Engineer: The target is a tRNA_anti-like protein from Methylophilus, possibly just one domain of it: MMTLQHYRCGLAVGLLTLGLAGCDQAPETENARDNTRLEEQAPLETTASEIAKEYADNAVAADNKFKDRTFNVSGTIVDVNKNAINEPFVSLQGGVDATKEPQFAFIVSDREKAFKLKPGQHIKLQCKGLGDLAEAPMAGECKVLE

The starting binder is an antibody Fv: VH: QVQLQESGPGLVKPSETLSLTCTVSGFSISSYILHWVRQAPGKGLEWLGVIDGEGNTLYNTPFTSRLTISVDTSKNQFSLKLSSVTAADTAVYYCARHRIFVIDHWGQGTLVTVSS VL: EIVLTQSPDFQSVTPKEKVTITCRASQSVKFFLHWYQQKPDQSPKLLIKHISALESGIPSRFSGSGSGTDFTLTINSLEAEDAATYYCQQSKSNPPTFGQGTKLEIK

Where do they meet?

Analyst: Mainly around target A84, I85 and E87. Heavy-chain I33, H35, W47, V50, L58 and H98 surround I85, while light-chain CDR3 hydrogen-bonds to the backbone of A84. Heavy-chain CDR3 and light-chain CDR1 cover a hydrophobic strand surface that includes target F89, L130, L133 and M138. Numbering runs sequentially along each chain, without an antibody scheme. Every structure and binding effect here is computed, not measured.

Engineer: How would heavy-chain L58R change the interaction with the target?

Analyst: It is predicted to weaken it. This CDR2 leucine rests against target I85, whereas arginine only grazes A84, I85 and N86, and several contacts shift elsewhere. A charged side chain is probably a poor partner for that hydrophobic loop residue. The starting design remains the parent, the best design so far, on which each step builds.

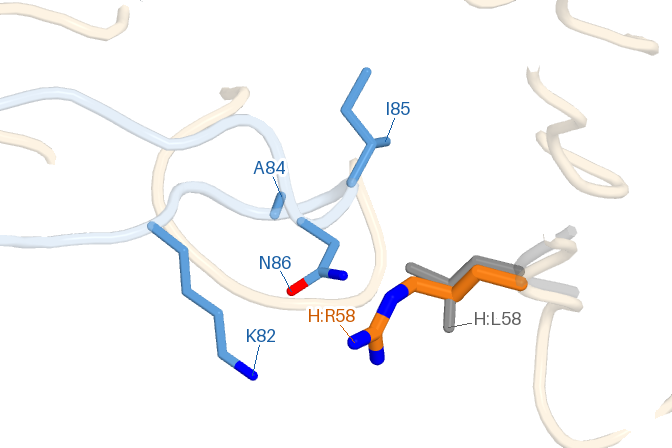
Heavy-chain L58R near target A84, I85 and N86, with the old side chain gray, the new one orange and target residues blue. In every panel, a dashed line is a polar contact in that particular model; the discussion ignores those that don't recur across predictions.

Engineer: What verdict would you give heavy-chain R99N?

Analyst: Neutral; predicted binding is flat. This CDR3 arginine forms a salt bridge with target E141 but also sits near the positive K128. Asparagine makes no lasting contact. Removing an attraction and a repulsion together may cancel out, and the parent keeps arginine.

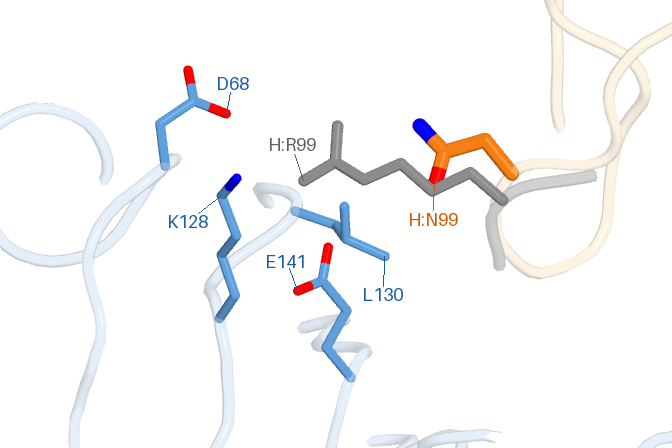
Heavy-chain R99N with target K128, L130 and E141.

Engineer: Does heavy-chain F101H improve the predicted affinity?

Analyst: No, computed affinity is steady. In CDR3, phenylalanine lies against target N83, F89, A105 and M138, with a backbone hydrogen bond to E87. Histidine gives up M138, keeps the rest and adds a hydrogen bond to N83. Its flat, more polar ring seems an adequate substitute, but the parent stays.

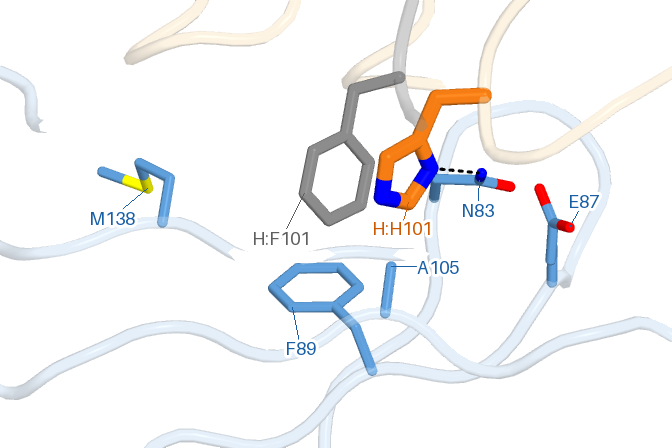
Heavy-chain F101H with target N83, E87, F89, A105 and M138.

Engineer: Is heavy-chain I100L worth synthesizing if my goal is tighter binding?

Analyst: Probably not; modelled binding looks unchanged. Both isomers reach from CDR3 to target L130 and G140, although heavy-chain D52 loses touch with target V108 in the variant. This patch apparently accepts either hydrophobic shape, and isoleucine is retained.

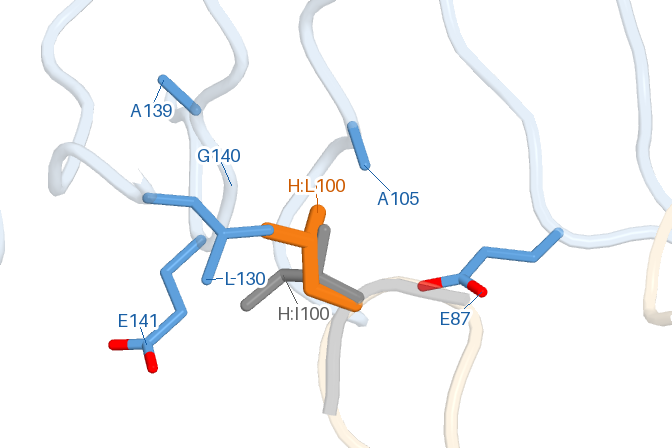
Heavy-chain I100L with target A105, L130 and G140.

Engineer: Gain, loss or no change from light-chain N94R?

Analyst: No change is predicted. The CDR3 asparagine hydrogen-bonds to the backbone of target A84, and arginine leans against that residue instead. The trade appears about even, so the mutation is left behind.

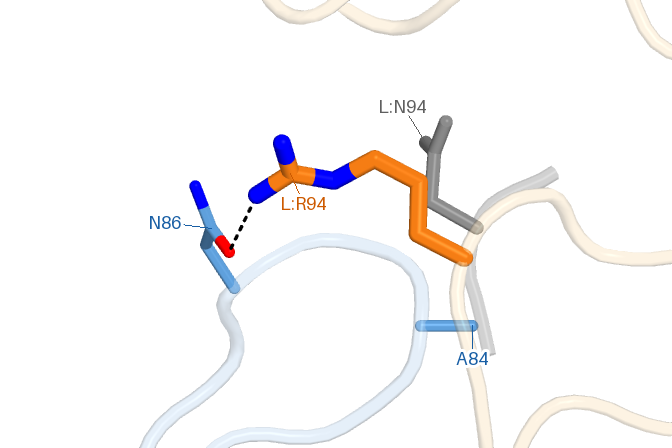
Light-chain N94R with target A84 and N86.

Engineer: What would heavy-chain S30M do to the interaction?

Analyst: It is expected to leave it much the same. This CDR1 serine only brushes target V108, and the longer methionine does no more. The position seems too peripheral for extra hydrophobic surface to count, and serine stays.

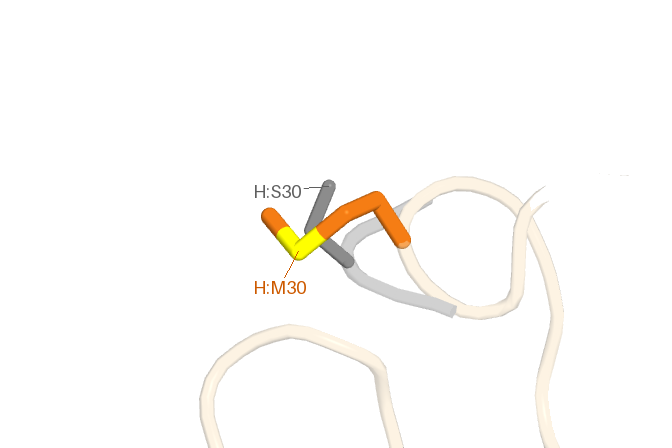
Heavy-chain S30M, with no target residue near enough to be drawn.

Engineer: What is your verdict on light-chain A53Y?

Analyst: Neutral; computed binding holds level. Alanine in CDR2 has no stable partner, while tyrosine reaches target K67 and G131. Elsewhere, heavy-chain I100 picks up target E141, but heavy-chain I33 loses target E87 and light-chain H50 loses target L133. These shifts may offset one another. The parent is unchanged.

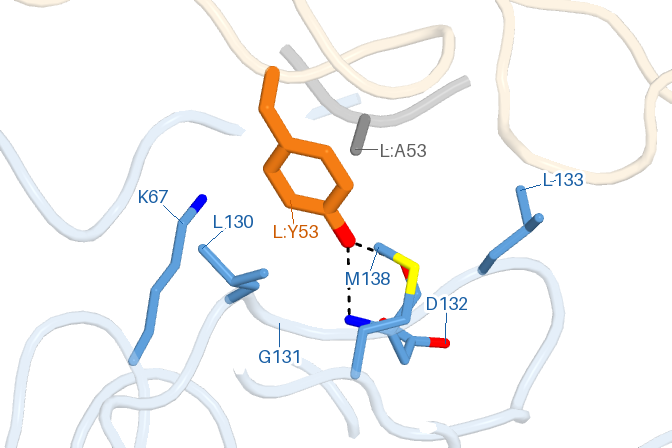
Light-chain A53Y with target K67, G131 and L133.

Engineer: Can you tell me whether heavy-chain H98R improves the modelled affinity?

Analyst: No, predicted affinity drops sharply. This CDR3 histidine touches target I85 and hydrogen-bonds to E87. Arginine might seem a natural partner for glutamate, but the variant cannot be placed reliably on the target, so its contacts are unknown. It may simply be too long for the space. The mutation is dropped.

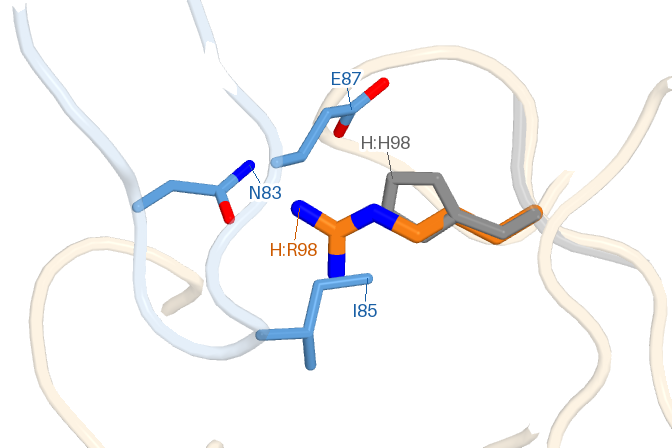
Heavy-chain H98R laid onto the parent's pose, with target N83, I85 and E87.

Engineer: Would light-chain F32S be worth making for tighter binding?

Analyst: Probably not; the prediction hardly moves. The CDR1 phenylalanine meets target F89, while serine holds no consistent contact. Light-chain K92 also loses its backbone hydrogen bond with target A84, and heavy-chain L58 gains contact with target N86. The contacts don't explain why these losses cost so little. Phenylalanine stays.

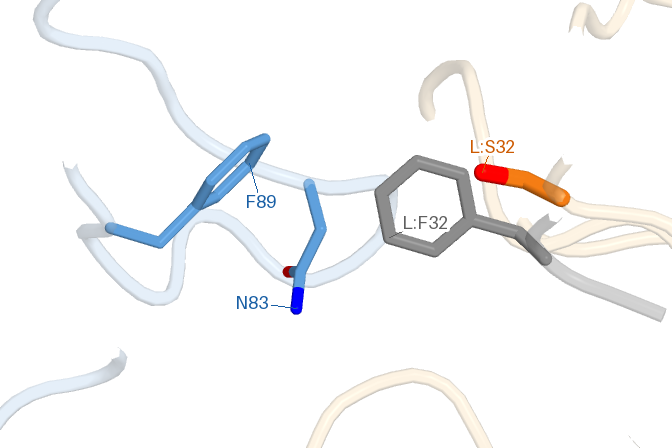
Light-chain F32S with target N83 and F89.

Engineer: Is heavy-chain I33Y a gain, a loss or no change?

Analyst: A predicted gain. Isoleucine in CDR1 touches target I85 and E87, and tyrosine keeps both while extending to V108. Contact with target N83 passes from heavy-chain F101 to light-chain F32, and heavy-chain W47 loses target I85. The larger side chain plausibly helps by spanning two target loops. This variant becomes the parent.

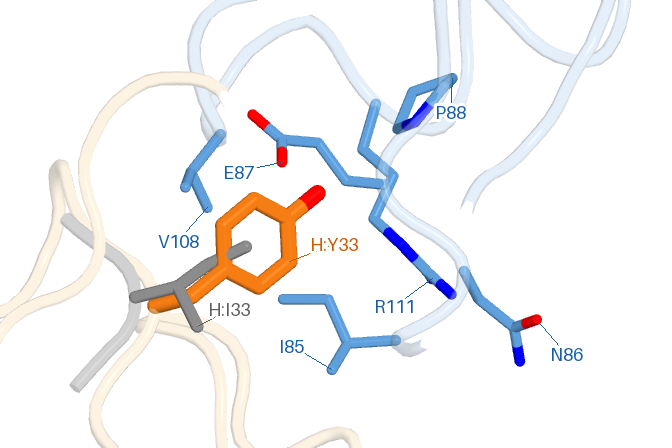
Heavy-chain I33Y with target I85, E87, V108 and R111.

Engineer: On that parent, how would heavy-chain F101K change the interaction?

Analyst: The prediction is that it weakens it. Lysine preserves the backbone hydrogen bond to target E87 and still touches F89 and M138, but loses the ring's packing against E87 and A105. Light-chain F31 and H50 also lose target M138, and light-chain F32 loses target N83. A flexible, charged side chain probably fills this largely hydrophobic spot poorly. The parent stands.

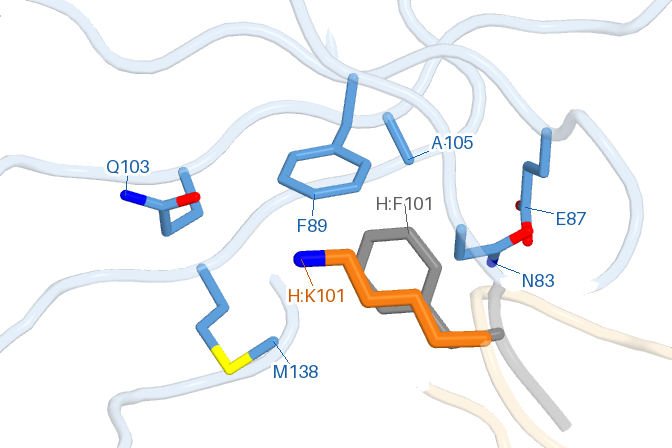
Heavy-chain F101K with target E87, F89, A105 and M138.

Engineer: What verdict does heavy-chain Y33F get?

Analyst: Unfavourable; predicted binding goes down. Phenylalanine touches target I85, E87 and V108 just as tyrosine does, so the contacts don't account for the drop. Only the hydroxyl differs, which suggests it contributes, perhaps by suiting the polar surroundings. Tyrosine is kept.

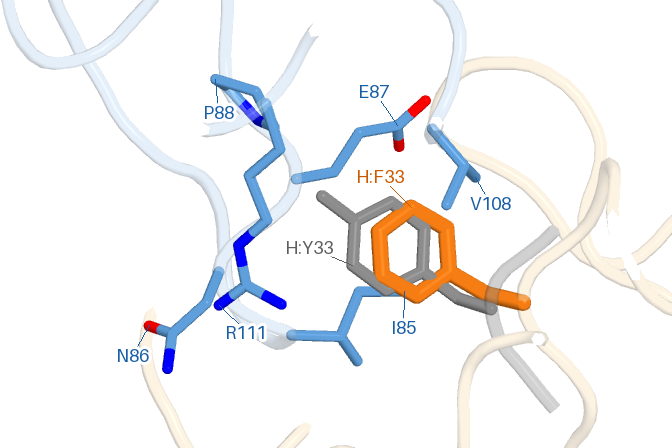
Heavy-chain Y33F with target I85, E87, V108 and R111.

Engineer: Does heavy-chain H98N raise the computed affinity?

Analyst: Yes, predicted affinity improves. Like histidine, asparagine sits against target I85 and hydrogen-bonds to E87, and heavy-chain F101 now regains target N83. With the same partners the cause is uncertain, but a compact amide may fit a tight space better, consistent with the arginine result. The mutation joins the parent.

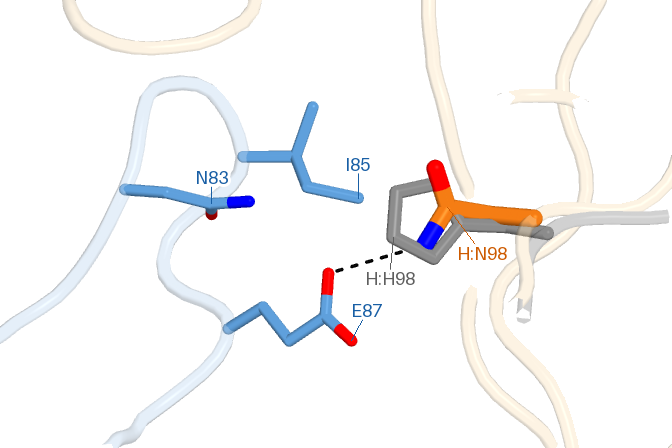
Heavy-chain H98N with target N83, I85 and E87.

Engineer: If I want tighter binding, is heavy-chain R99Y worth synthesizing?

Analyst: Yes, likely worth it, as modelled binding improves. Tyrosine replaces the salt bridge to target E141 with a hydrogen bond and close packing, and it puts no positive charge beside target K128. Asparagine also removes that charge without benefit, albeit in an earlier parent, so engaging E141 probably matters as well. This step is carried forward.

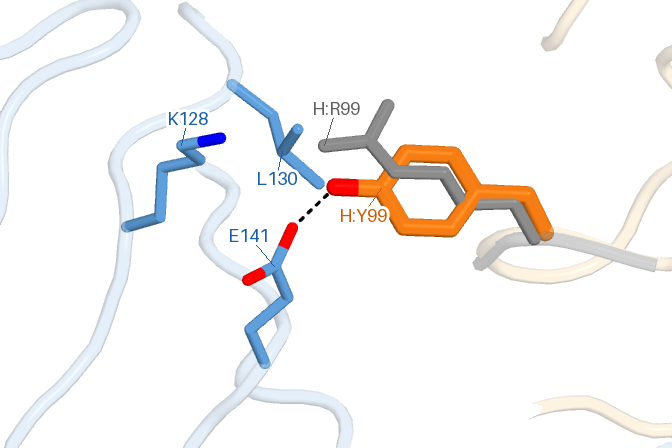
Heavy-chain R99Y with target K128, L130 and E141.

Engineer: Gain, loss or no change with light-chain S93W?

Analyst: No change in computed binding. Serine and tryptophan both merely skim target A84 from CDR3, though light-chain H50 gains contact with target L133. The added bulk seems to find little to cover, and it is not adopted.

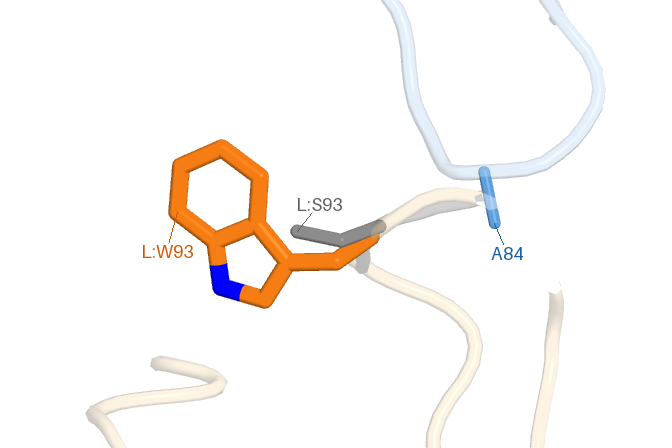
Light-chain S93W with target A84.

Engineer: How would heavy-chain F101L affect the interaction?

Analyst: It is expected to weaken it. Leucine keeps target N83, E87, F89 and A105, along with the backbone hydrogen bond, but misses M138. Heavy-chain I100 also loses target A105, and light-chain P96 loses target I85. Histidine gives up M138 without penalty in the starting design, so the missing flat ring is the likelier cause. The parent keeps phenylalanine.

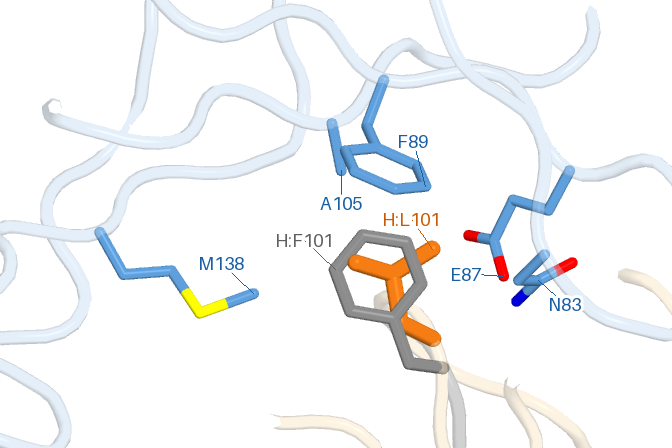
Heavy-chain F101L with target N83, E87, F89, A105 and M138.

Engineer: What verdict would you give heavy-chain E54L?

Analyst: Neutral; predicted binding is flat. The CDR2 glutamate grazes target V108 and S109, while leucine settles against V108. That contact may be too exposed to add much, so the parent is unchanged.

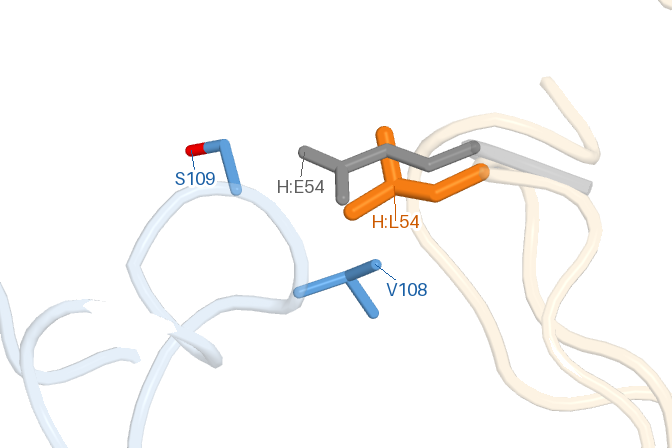
Heavy-chain E54L with target V108 and S109.

Engineer: Which design comes out best overall?

Analyst: The one carrying heavy-chain I33Y, H98N and R99Y, with the light chain unaltered. It is predicted to bind far better than the start, and its interface is modelled with confidence.

Its sequence is: VH: QVQLQESGPGLVKPSETLSLTCTVSGFSISSYYLHWVRQAPGKGLEWLGVIDGEGNTLYNTPFTSRLTISVDTSKNQFSLKLSSVTAADTAVYYCARNYIFVIDHWGQGTLVTVSS VL: EIVLTQSPDFQSVTPKEKVTITCRASQSVKFFLHWYQQKPDQSPKLLIKHISALESGIPSRFSGSGSGTDFTLTINSLEAEDAATYYCQQSKSNPPTFGQGTKLEIK

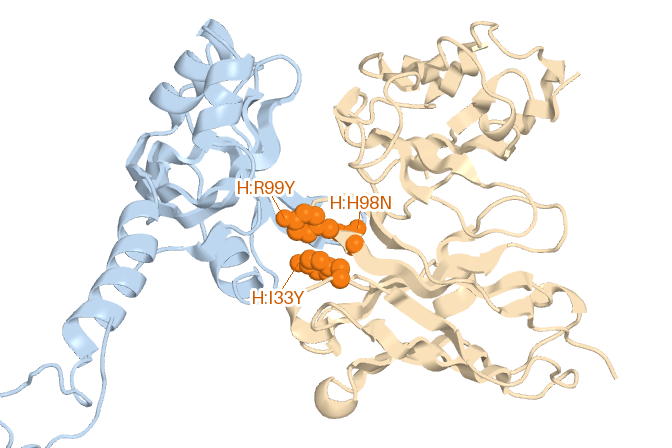
The whole final complex, with the target pale blue, the binder pale orange and side chains that differ from the start as orange spheres.

Engineer: What does this target want from a binder?

Analyst: The predictions favor enclosing target A84 and I85, with backbone hydrogen bonds from light-chain CDR3 and hydrophobic cover from residues such as heavy-chain L58. At heavy-chain 33 they favor tyrosine, hydroxyl included, spanning target I85, E87, V108 and, in the final model, R111.

In heavy-chain CDR3, they favor a compact hydrogen-bonding side chain at 98 for target E87, and an uncharged one at 99 that reaches target E141. Heavy-chain 100 takes isoleucine or leucine against target L130, and heavy-chain 101 does best with an aromatic ring against target F89 and A105.

They argue against arginine at heavy-chain 58 and especially 98, and against lysine or leucine at heavy-chain 101. Larger or more hydrophobic side chains at the rim bring no predicted benefit, even when they add contacts. The modelled gains come from refining positions that already touch the target.